# Substitutions in a minibinder against a DUF2283 domain-containing protein

The target is a DUF2283 domain-containing protein from Gemmatimonadaceae.

Target sequence: MKWTYDPSVDALMITLLPGKRSKRAEELRPGLICDFDAAGHPISIEILEASSHLPLKNLERLPLPGVMLTLLEASRRAGLDPATLRQQIHNKRLRATKRRREWWVDPSALQDYLDSRAPQGRRNGRKNSARRPVTY

Starting binder: QSPPSPPAERFYQELFSEIAEILTVFFGPEELAEAMLRIFRRFAENSPDFRAFMRSKGYSPDSDELRERLLAFFEELFRRRR

Modelled complex:
Amino acid sequence: MKWTYDPSVDALMITLLPGKRSKRAEELRPGLICDFDAAGHPISIEILEASSHLPLKNLERLPLPGVMLTLLEASRRAGLDPATLRQQIHNKRLRATKRRREWWVDPSALQDYLDSRAPQGRRNGRKNSARRPVTY
Amino acid sequence: QSPPSPPAERFYQELFSEIAEILTVFFGPEELAEAMLRIFRRFAENSPDFRAFMRSKGYSPDSDELRERLLAFFEELFRRRR
């Protein structure tokens, strides 16, 4: 059973049965959503406003969802404009897939980009000259 | 056609026990009993294997007995989470 946290929407997802396709999502009560496959199996649970239930620092240690993000969802998670992320896709700093005129971002690719954008400890290493954040 | 195989029965038991314990972190016992009841009923509507599993445990998905047992289960889990 896998736990993932989406900080862009403050949602905790618990994957019960991986690799299953959701046929139906049902809000069992406010802030509790369960997805079901075609055979009726409960395949995932989503808890909205997750930081009201668990410490945010604990939630942020969880892996990001394995479900591909839209550009808008990725921008919300990153705290950046969609245009910024789109530029990073074009610059090959953010891995993404284009489908039906929309960019889709793997959560792990987004995390890799964010880790490279905010280096740990001292991020102004040697090169401060002309160093601007790339338009994202 | 027979009762669920031992791996399938253990799978259902482990799955729903884990769901139940997870949900006690977020919601109260009555809310969870209703939510879990909806999950069981939704699953049973579309899964003959899960209906067979429930019958092997002595439950009908539509029974008030199932509701009462879910409530008792969550009340006990809340005691352990304190």

Every structure and binding outcome here comes from computer models of the complex, not from measurement.

## L15Y, L23I and F43Y

What do two tyrosines and an isoleucine do to the binder?

Result: Predicted affinity falls. Originally, Leu15 and Phe43, on the binder's first and second helices, meet target Pro42, while Leu23 meets target Leu32 and Ile45. Hydroxyls may suit these nonpolar contacts poorly, but the variant cannot be placed reliably.

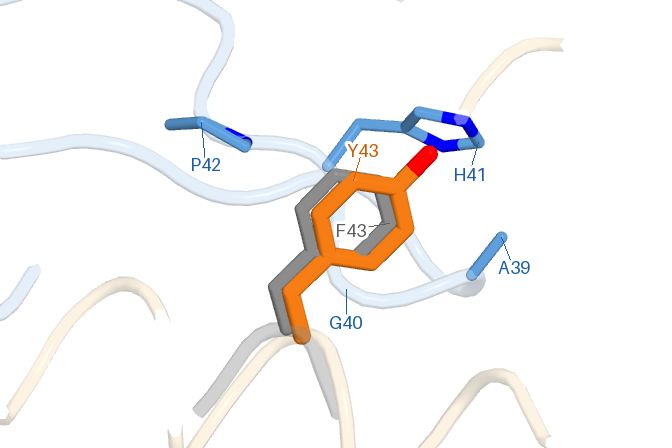
F43Y overlaid on the parent's pose near target His41 and Pro42, with the old side chain gray, the new orange and target residues blue. Each close-up shows one of several predicted models, with close polar atoms joined by dashes; the description keeps to bonds found in a majority of the models.

## E9R and V25Q

What follows from E9R and V25Q in the binder's first helix?

Result: The variant comes out behind in the prediction, with an uncertain binding position. Glu9 has no lasting target contact and Val25 only grazes target Leu54, so the contacts do not explain the drop.

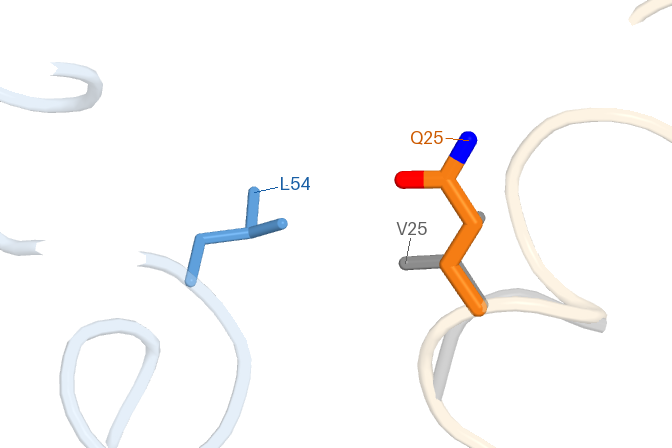
V25Q overlaid on the parent's pose beside target Leu54.

## F43M

How does methionine compare with the binder's Phe43?

Result: Predicted affinity rises sharply. Phenylalanine lies against target Gly40, His41 and Pro42; methionine keeps His41 and Pro42. A flexible nonpolar chain may fit this loop better than a rigid ring. Binder Glu18 also gains a salt bridge to target Arg100. F43M enters the parent sequence, the running best on which each trial builds.

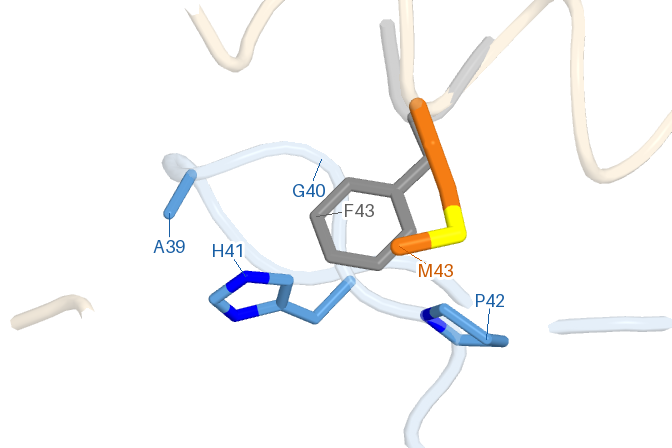
F43M beside target Gly40, His41 and Pro42.

## F26H, R42L and S47I

What if the binder's Phe26, Arg42 and Ser47 change together?

Result: Predicted affinity drops steeply, and no dependable complex emerges. Histidine puts a polar ring where Phe26 meets target Leu12, Ile47, His53 and Leu54. Leucine cannot replace Arg42's salt bridge to target Glu26. Either could matter more than changing Ser47, which just brushes target Ala39.

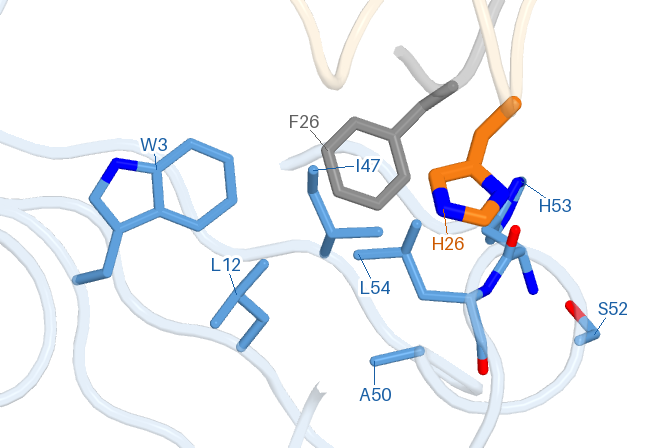
F26H overlaid on the parent's pose among target Leu12, Ile47, His53 and Leu54.

## L23I, F27I and R42A

How does the binder fare with two isoleucines and an alanine?

Result: It finishes far behind in the prediction, without a clear binding position. In the parent, Leu23 touches target Ile45 and the loop residue Phe27 touches target Leu32. Both are reshaped, while alanine removes the charge that pairs with target Glu26. Their effects cannot be separated.

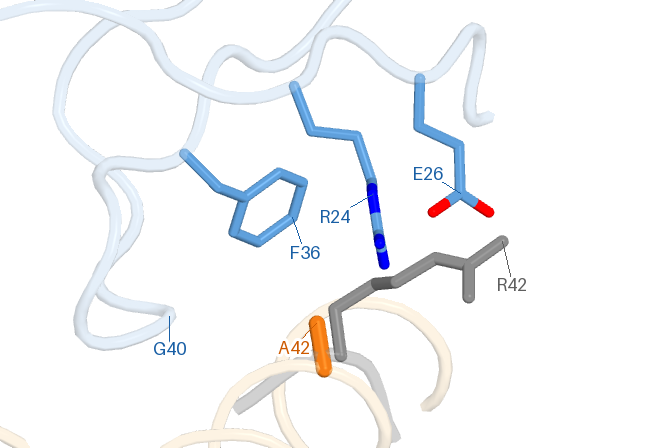
R42A overlaid on the parent's pose near target Arg24, Glu26 and Phe36.

## I22A and A35V

What comes of shrinking the binder's Ile22 while enlarging Ala35?

Result: Predicted affinity rises. Ala22, in the first helix, retains isoleucine's contact with target Ile14 and adds Met1. Val35, in the second, shifts from target Leu28 to Arg29 and Leu32. Redistributing nonpolar bulk may seat the helices better, though neither substitution is tested alone. Both are carried forward.

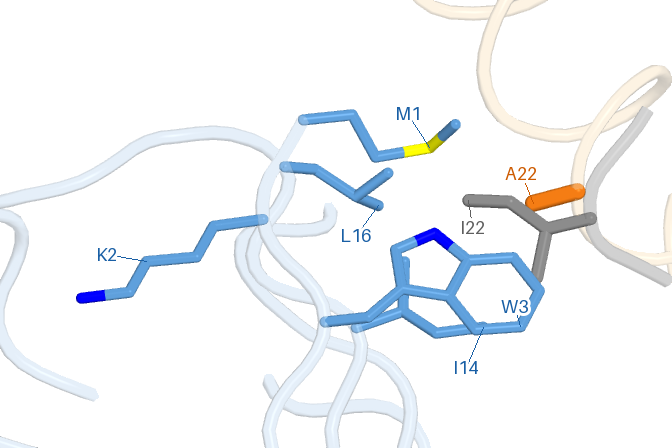
I22A near target Met1, Trp3 and Ile14.

## L23W

What does tryptophan do at binder position 23?

Result: Predicted affinity falls heavily. Leucine touches target Leu32 and Ile45, whereas tryptophan touches Ile14 and Ile45. Binder Ile19 loses target Pro42 and Ile45, and binder Phe27 loses target Ile47. The large ring probably displaces its neighbours from the target's nonpolar strands.

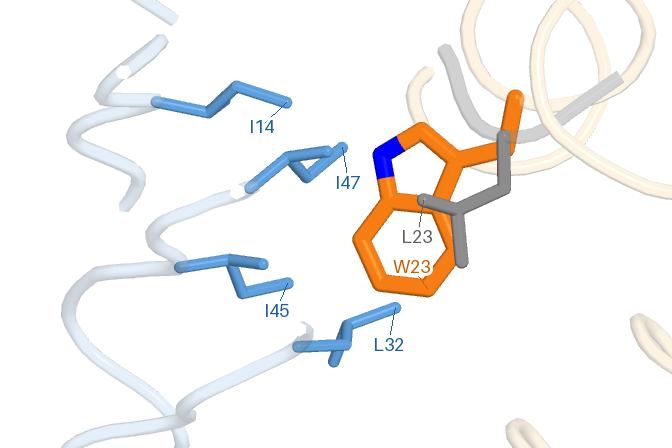
L23W among target Ile14, Leu32 and Ile45, with the parent overlaid on the new pose.

## N46G

What happens when the binder's Asn46 loses its side chain?

Result: Predicted affinity holds level. Asparagine, ending the second helix, rests on target Gly40; glycine only skims Ala38 through Gly40. Binder Tyr12 gains a hydrogen bond to target His41. The asparagine seems dispensable, but the parent sequence stays.

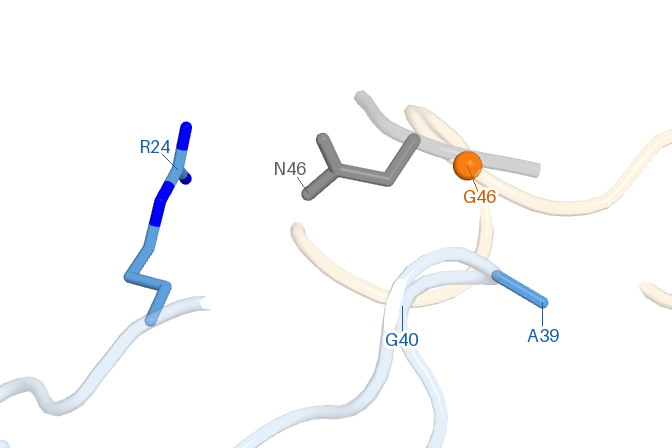
N46G near target Ala39 and Gly40.

## Y12K, F27I and S47L

What do Y12K and two substitutions in the binder's loops bring?

Result: This design lands well behind in the prediction. Lys12 loses tyrosine's faint contact with target His41, while Leu47 settles against target Ala39 and His41. Ile27 keeps target Arg29 but lacks phenylalanine's reach to Leu32 and Ile47. That lost nonpolar cover is a plausible cause, though not an isolated one.

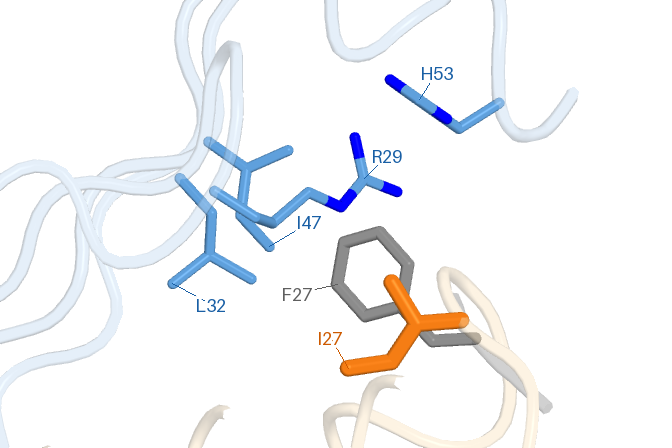
F27I near target Arg29, Leu32 and Ile47.

## F26Y

What does adding a hydroxyl to the binder's Phe26 do?

Result: Predicted affinity falls a long way. Tyrosine retains target Leu12, Ile47, His53 and Leu54 but loses Trp3, and nearby binder Leu23 and Phe27 also shed contacts. This mostly hydrophobic pocket probably accommodates a hydroxyl poorly, since burying one without a hydrogen-bond partner is costly.

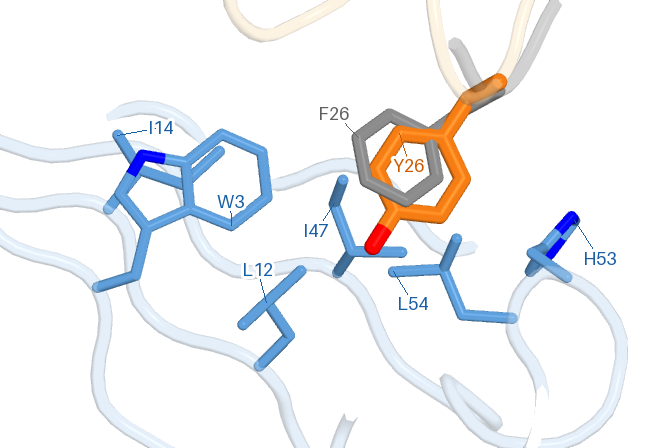
F26Y among target Trp3, Leu12, Ile47 and Leu54.

## I19F and E45W

How do aromatic rings fare at binder positions 19 and 45?

Result: The prediction puts them far behind. Phe19 keeps isoleucine's contacts with target Leu16 and Ile45 but misses Pro42. Glu45 hardly reaches target Arg24, and tryptophan finds no stable partner. The ring at 19 may fit badly, though either substitution could contribute.

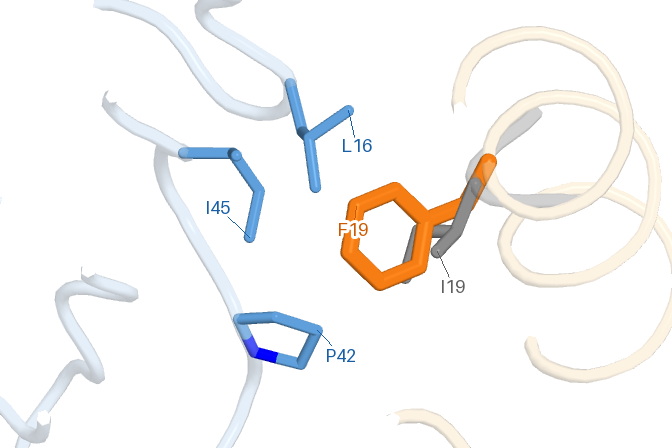
I19F beside target Leu16, Pro42 and Ile45.

## A22I and I39F

What if binder Ile22 returns alongside phenylalanine at 39?

Result: Predicted affinity declines sharply. Ile22 touches target Met1 and Ile14, as alanine does. Phe39, in the second helix, adds target Cys34 and Ile45 to Leu28 and Pro42. However, binder Leu23 loses target Leu32 and Ile45, suggesting that the combined bulk crowds out existing packing.

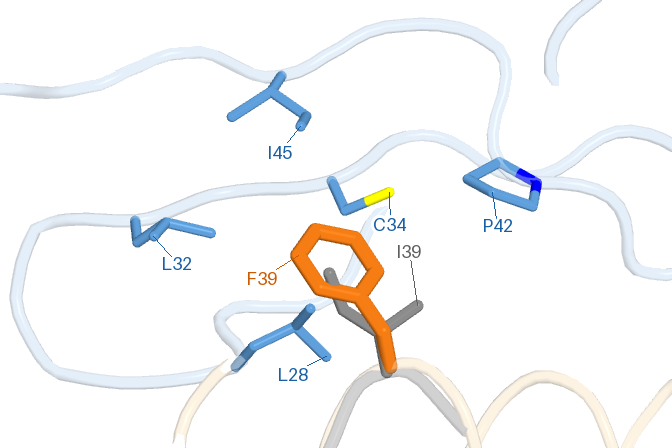
I39F among target Leu28, Cys34, Pro42 and Ile45, with the parent overlaid on the new pose.

## F11A, L15F and A22M

What comes of moving bulk along the binder's first helix?

Result: Predicted affinity is essentially unchanged. Ala11 gives up target Leu17 and His41, but Phe15 picks up Leu17, and Met22 extends to target Trp3. Binder Ile19 loses target Pro42 and Ile45. Gains and losses may cancel, and the parent sequence is retained.

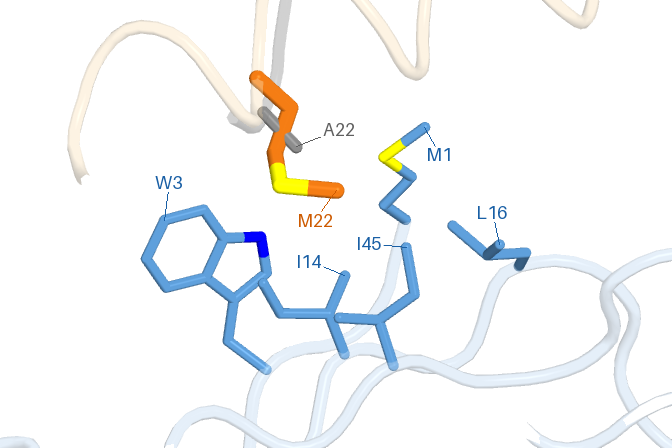
A22M near target Met1, Trp3 and Ile14.

## I19V and S47Q

How do a shorter residue 19 and a longer residue 47 affect the binder?

Result: Predicted affinity falls. Valine keeps target Leu16 but no longer reaches Pro42 or Ile45. Gln47 adds a hydrogen bond to the backbone of target Ala39, which apparently does not make up for the thinner nonpolar packing.

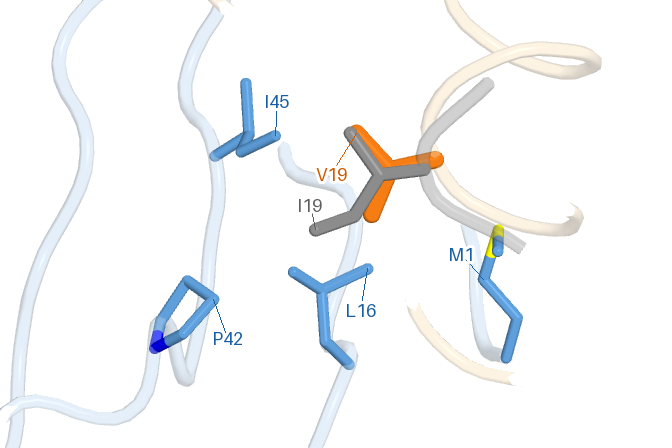
I19V near target Leu16, Pro42 and Ile45.

## I19L, A22K and R42S

What is the combined effect of these three binder substitutions?

Result: The variant trails badly in the prediction, and its placement is unreliable. Leucine reshapes the side chain facing target Leu16, Pro42 and Ile45; lysine brings charge toward target Met1 and Ile14; serine cannot form a salt bridge with target Glu26. Any could be responsible.

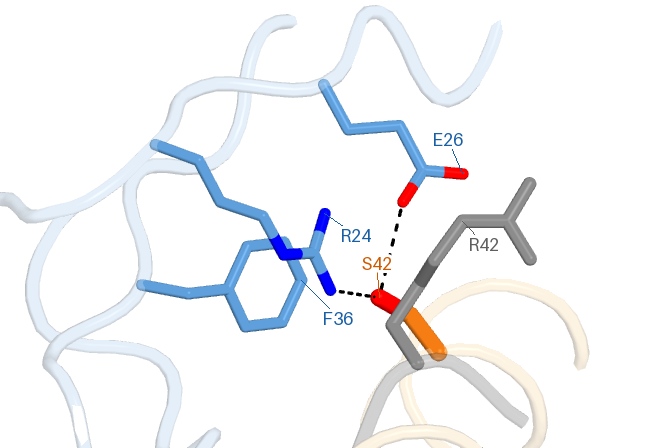
R42S near target Arg24, Glu26 and Phe36.

## M43I and N46D

What do isoleucine and aspartate do late in the binder's second helix?

Result: The prediction is about even, so neither is kept. Ile43 meets target His41 and Pro42 as methionine does, and Asp46 preserves the contact with target Gly40. Position 43 seems to accept either aliphatic side chain.

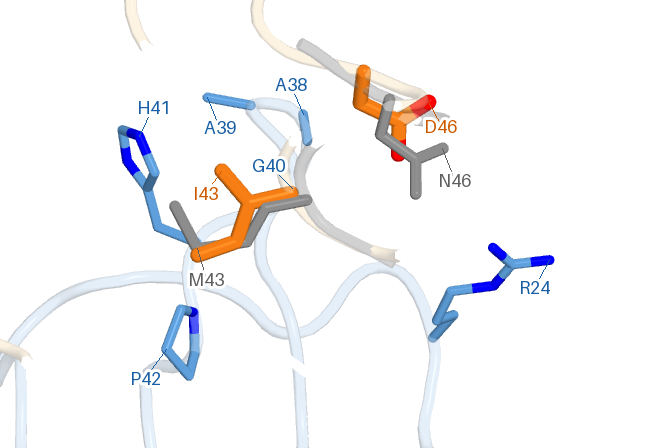
M43I and N46D beside target Gly40, His41 and Pro42.

## F26E and R42D

How does the binder respond to acids at positions 26 and 42?

Result: Predicted affinity plunges, with no trustworthy model of the complex. In the parent's arrangement, glutamate would bury a charge among target Trp3, Leu12 and Ile47, while aspartate would face the like-charged target Glu26. Both are plausible penalties.

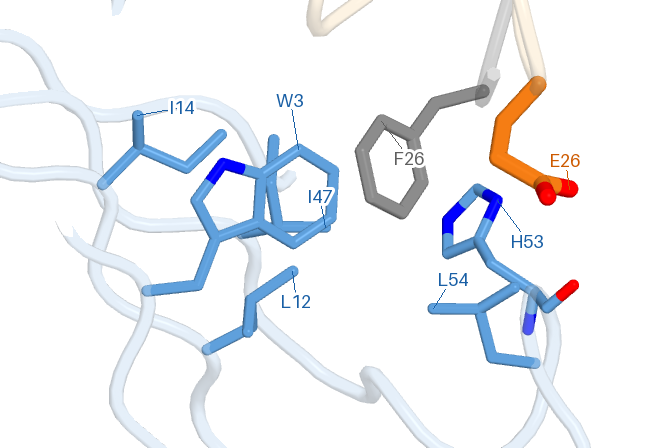
F26E overlaid on the parent's pose among target Trp3, Leu12, Ile47 and Leu54.

## V25E, F26L and N46D

What happens with leucine at binder position 26 and acids at 25 and 46?

Result: Predicted affinity barely moves, and the parent sequence stands. Glu25 gives up valine's packing on target Trp3 and Leu54, and Asp46 only grazes the target. Leu26 loses target Trp3 but keeps Leu12, Ile47 and Leu54, with a backbone hydrogen bond to His53. Since tyrosine also loses Trp3, staying nonpolar seems more important here than that contact.

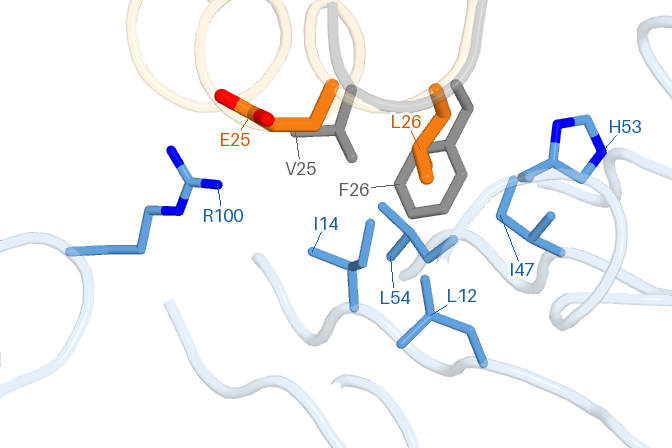
F26L and V25E near target Leu12, Ile47, His53 and Leu54, with the parent overlaid on the new pose.

## E18D, L66G and L70I

What follows from shortening the binder's Glu18 and altering its fourth helix?

Result: The design comes out ahead in the prediction, and all three substitutions are kept. Asp18 touches target Met1 as glutamate does, while positions 66 and 70 have no lasting target contact before or after. Binder Tyr12 now packs against and hydrogen-bonds to target His41, and binder Glu21 reaches target Met1. That hydrogen bond also appears without any gain in other trials, so the cause remains unclear.

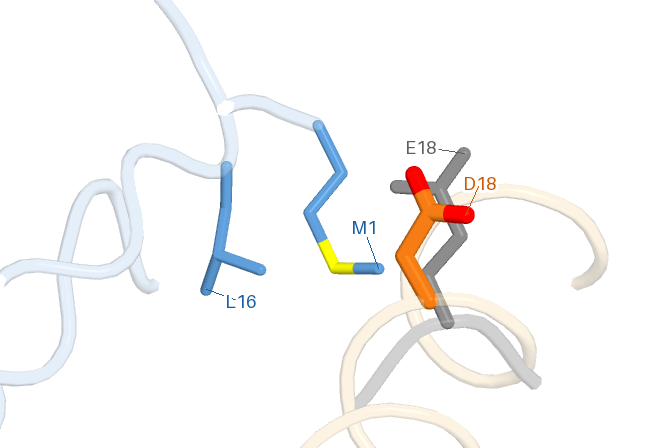
E18D near target Met1 and Leu16.

## The overall best design

The best design carries E18D, I22A, A35V, F43M, L66G and L70I, and its predicted affinity is far above the starting binder's.

Final binder: QSPPSPPAERFYQELFSDIAEALTVFFGPEELAEVMLRIFRRMAENSPDFRAFMRSKGYSPDSDEGRERILAFFEELFRRRR

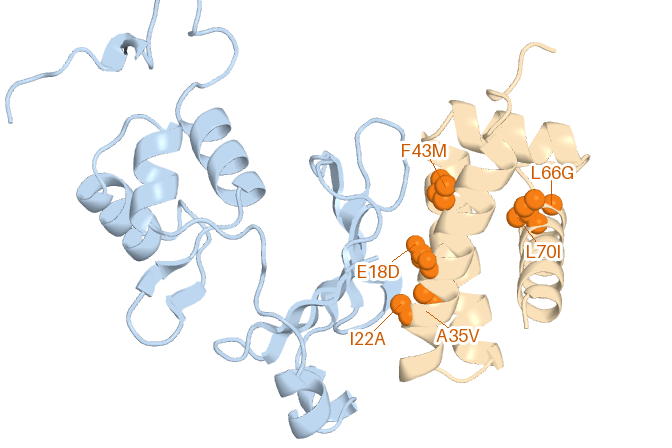
The final complex, with the target pale blue, the binder pale orange and side chains that differ from the start as orange spheres.

## What this target wants from a binder

The predictions favor closely fitted nonpolar side chains on two binder helices. Position 26 suits phenylalanine, or possibly leucine, against target Leu12, Ile47 and Leu54. Binder Ile19, Leu23, Phe27 and Ile39 cover the surface formed by target Leu16, Leu28, Leu32, Pro42 and Ile45. At binder position 43, methionine is strongly favored over phenylalanine, and isoleucine appears comparable. Ala22 and Val35 are favored as a pair.

Around this core, the best model keeps salt bridges from binder Glu31 to target Arg29 and from binder Arg42 to target Glu26. Every variant lacking Arg42 falls far behind in the prediction, although each carries other substitutions. Binder position 46 is tolerant.

The predictions argue against polar or charged side chains at binder position 26, tryptophan at 23 and, less certainly, aromatic rings at 19 and 39 or isoleucine at 27. New contacts alone do not assure a rise in predicted affinity, especially when they displace existing nonpolar packing.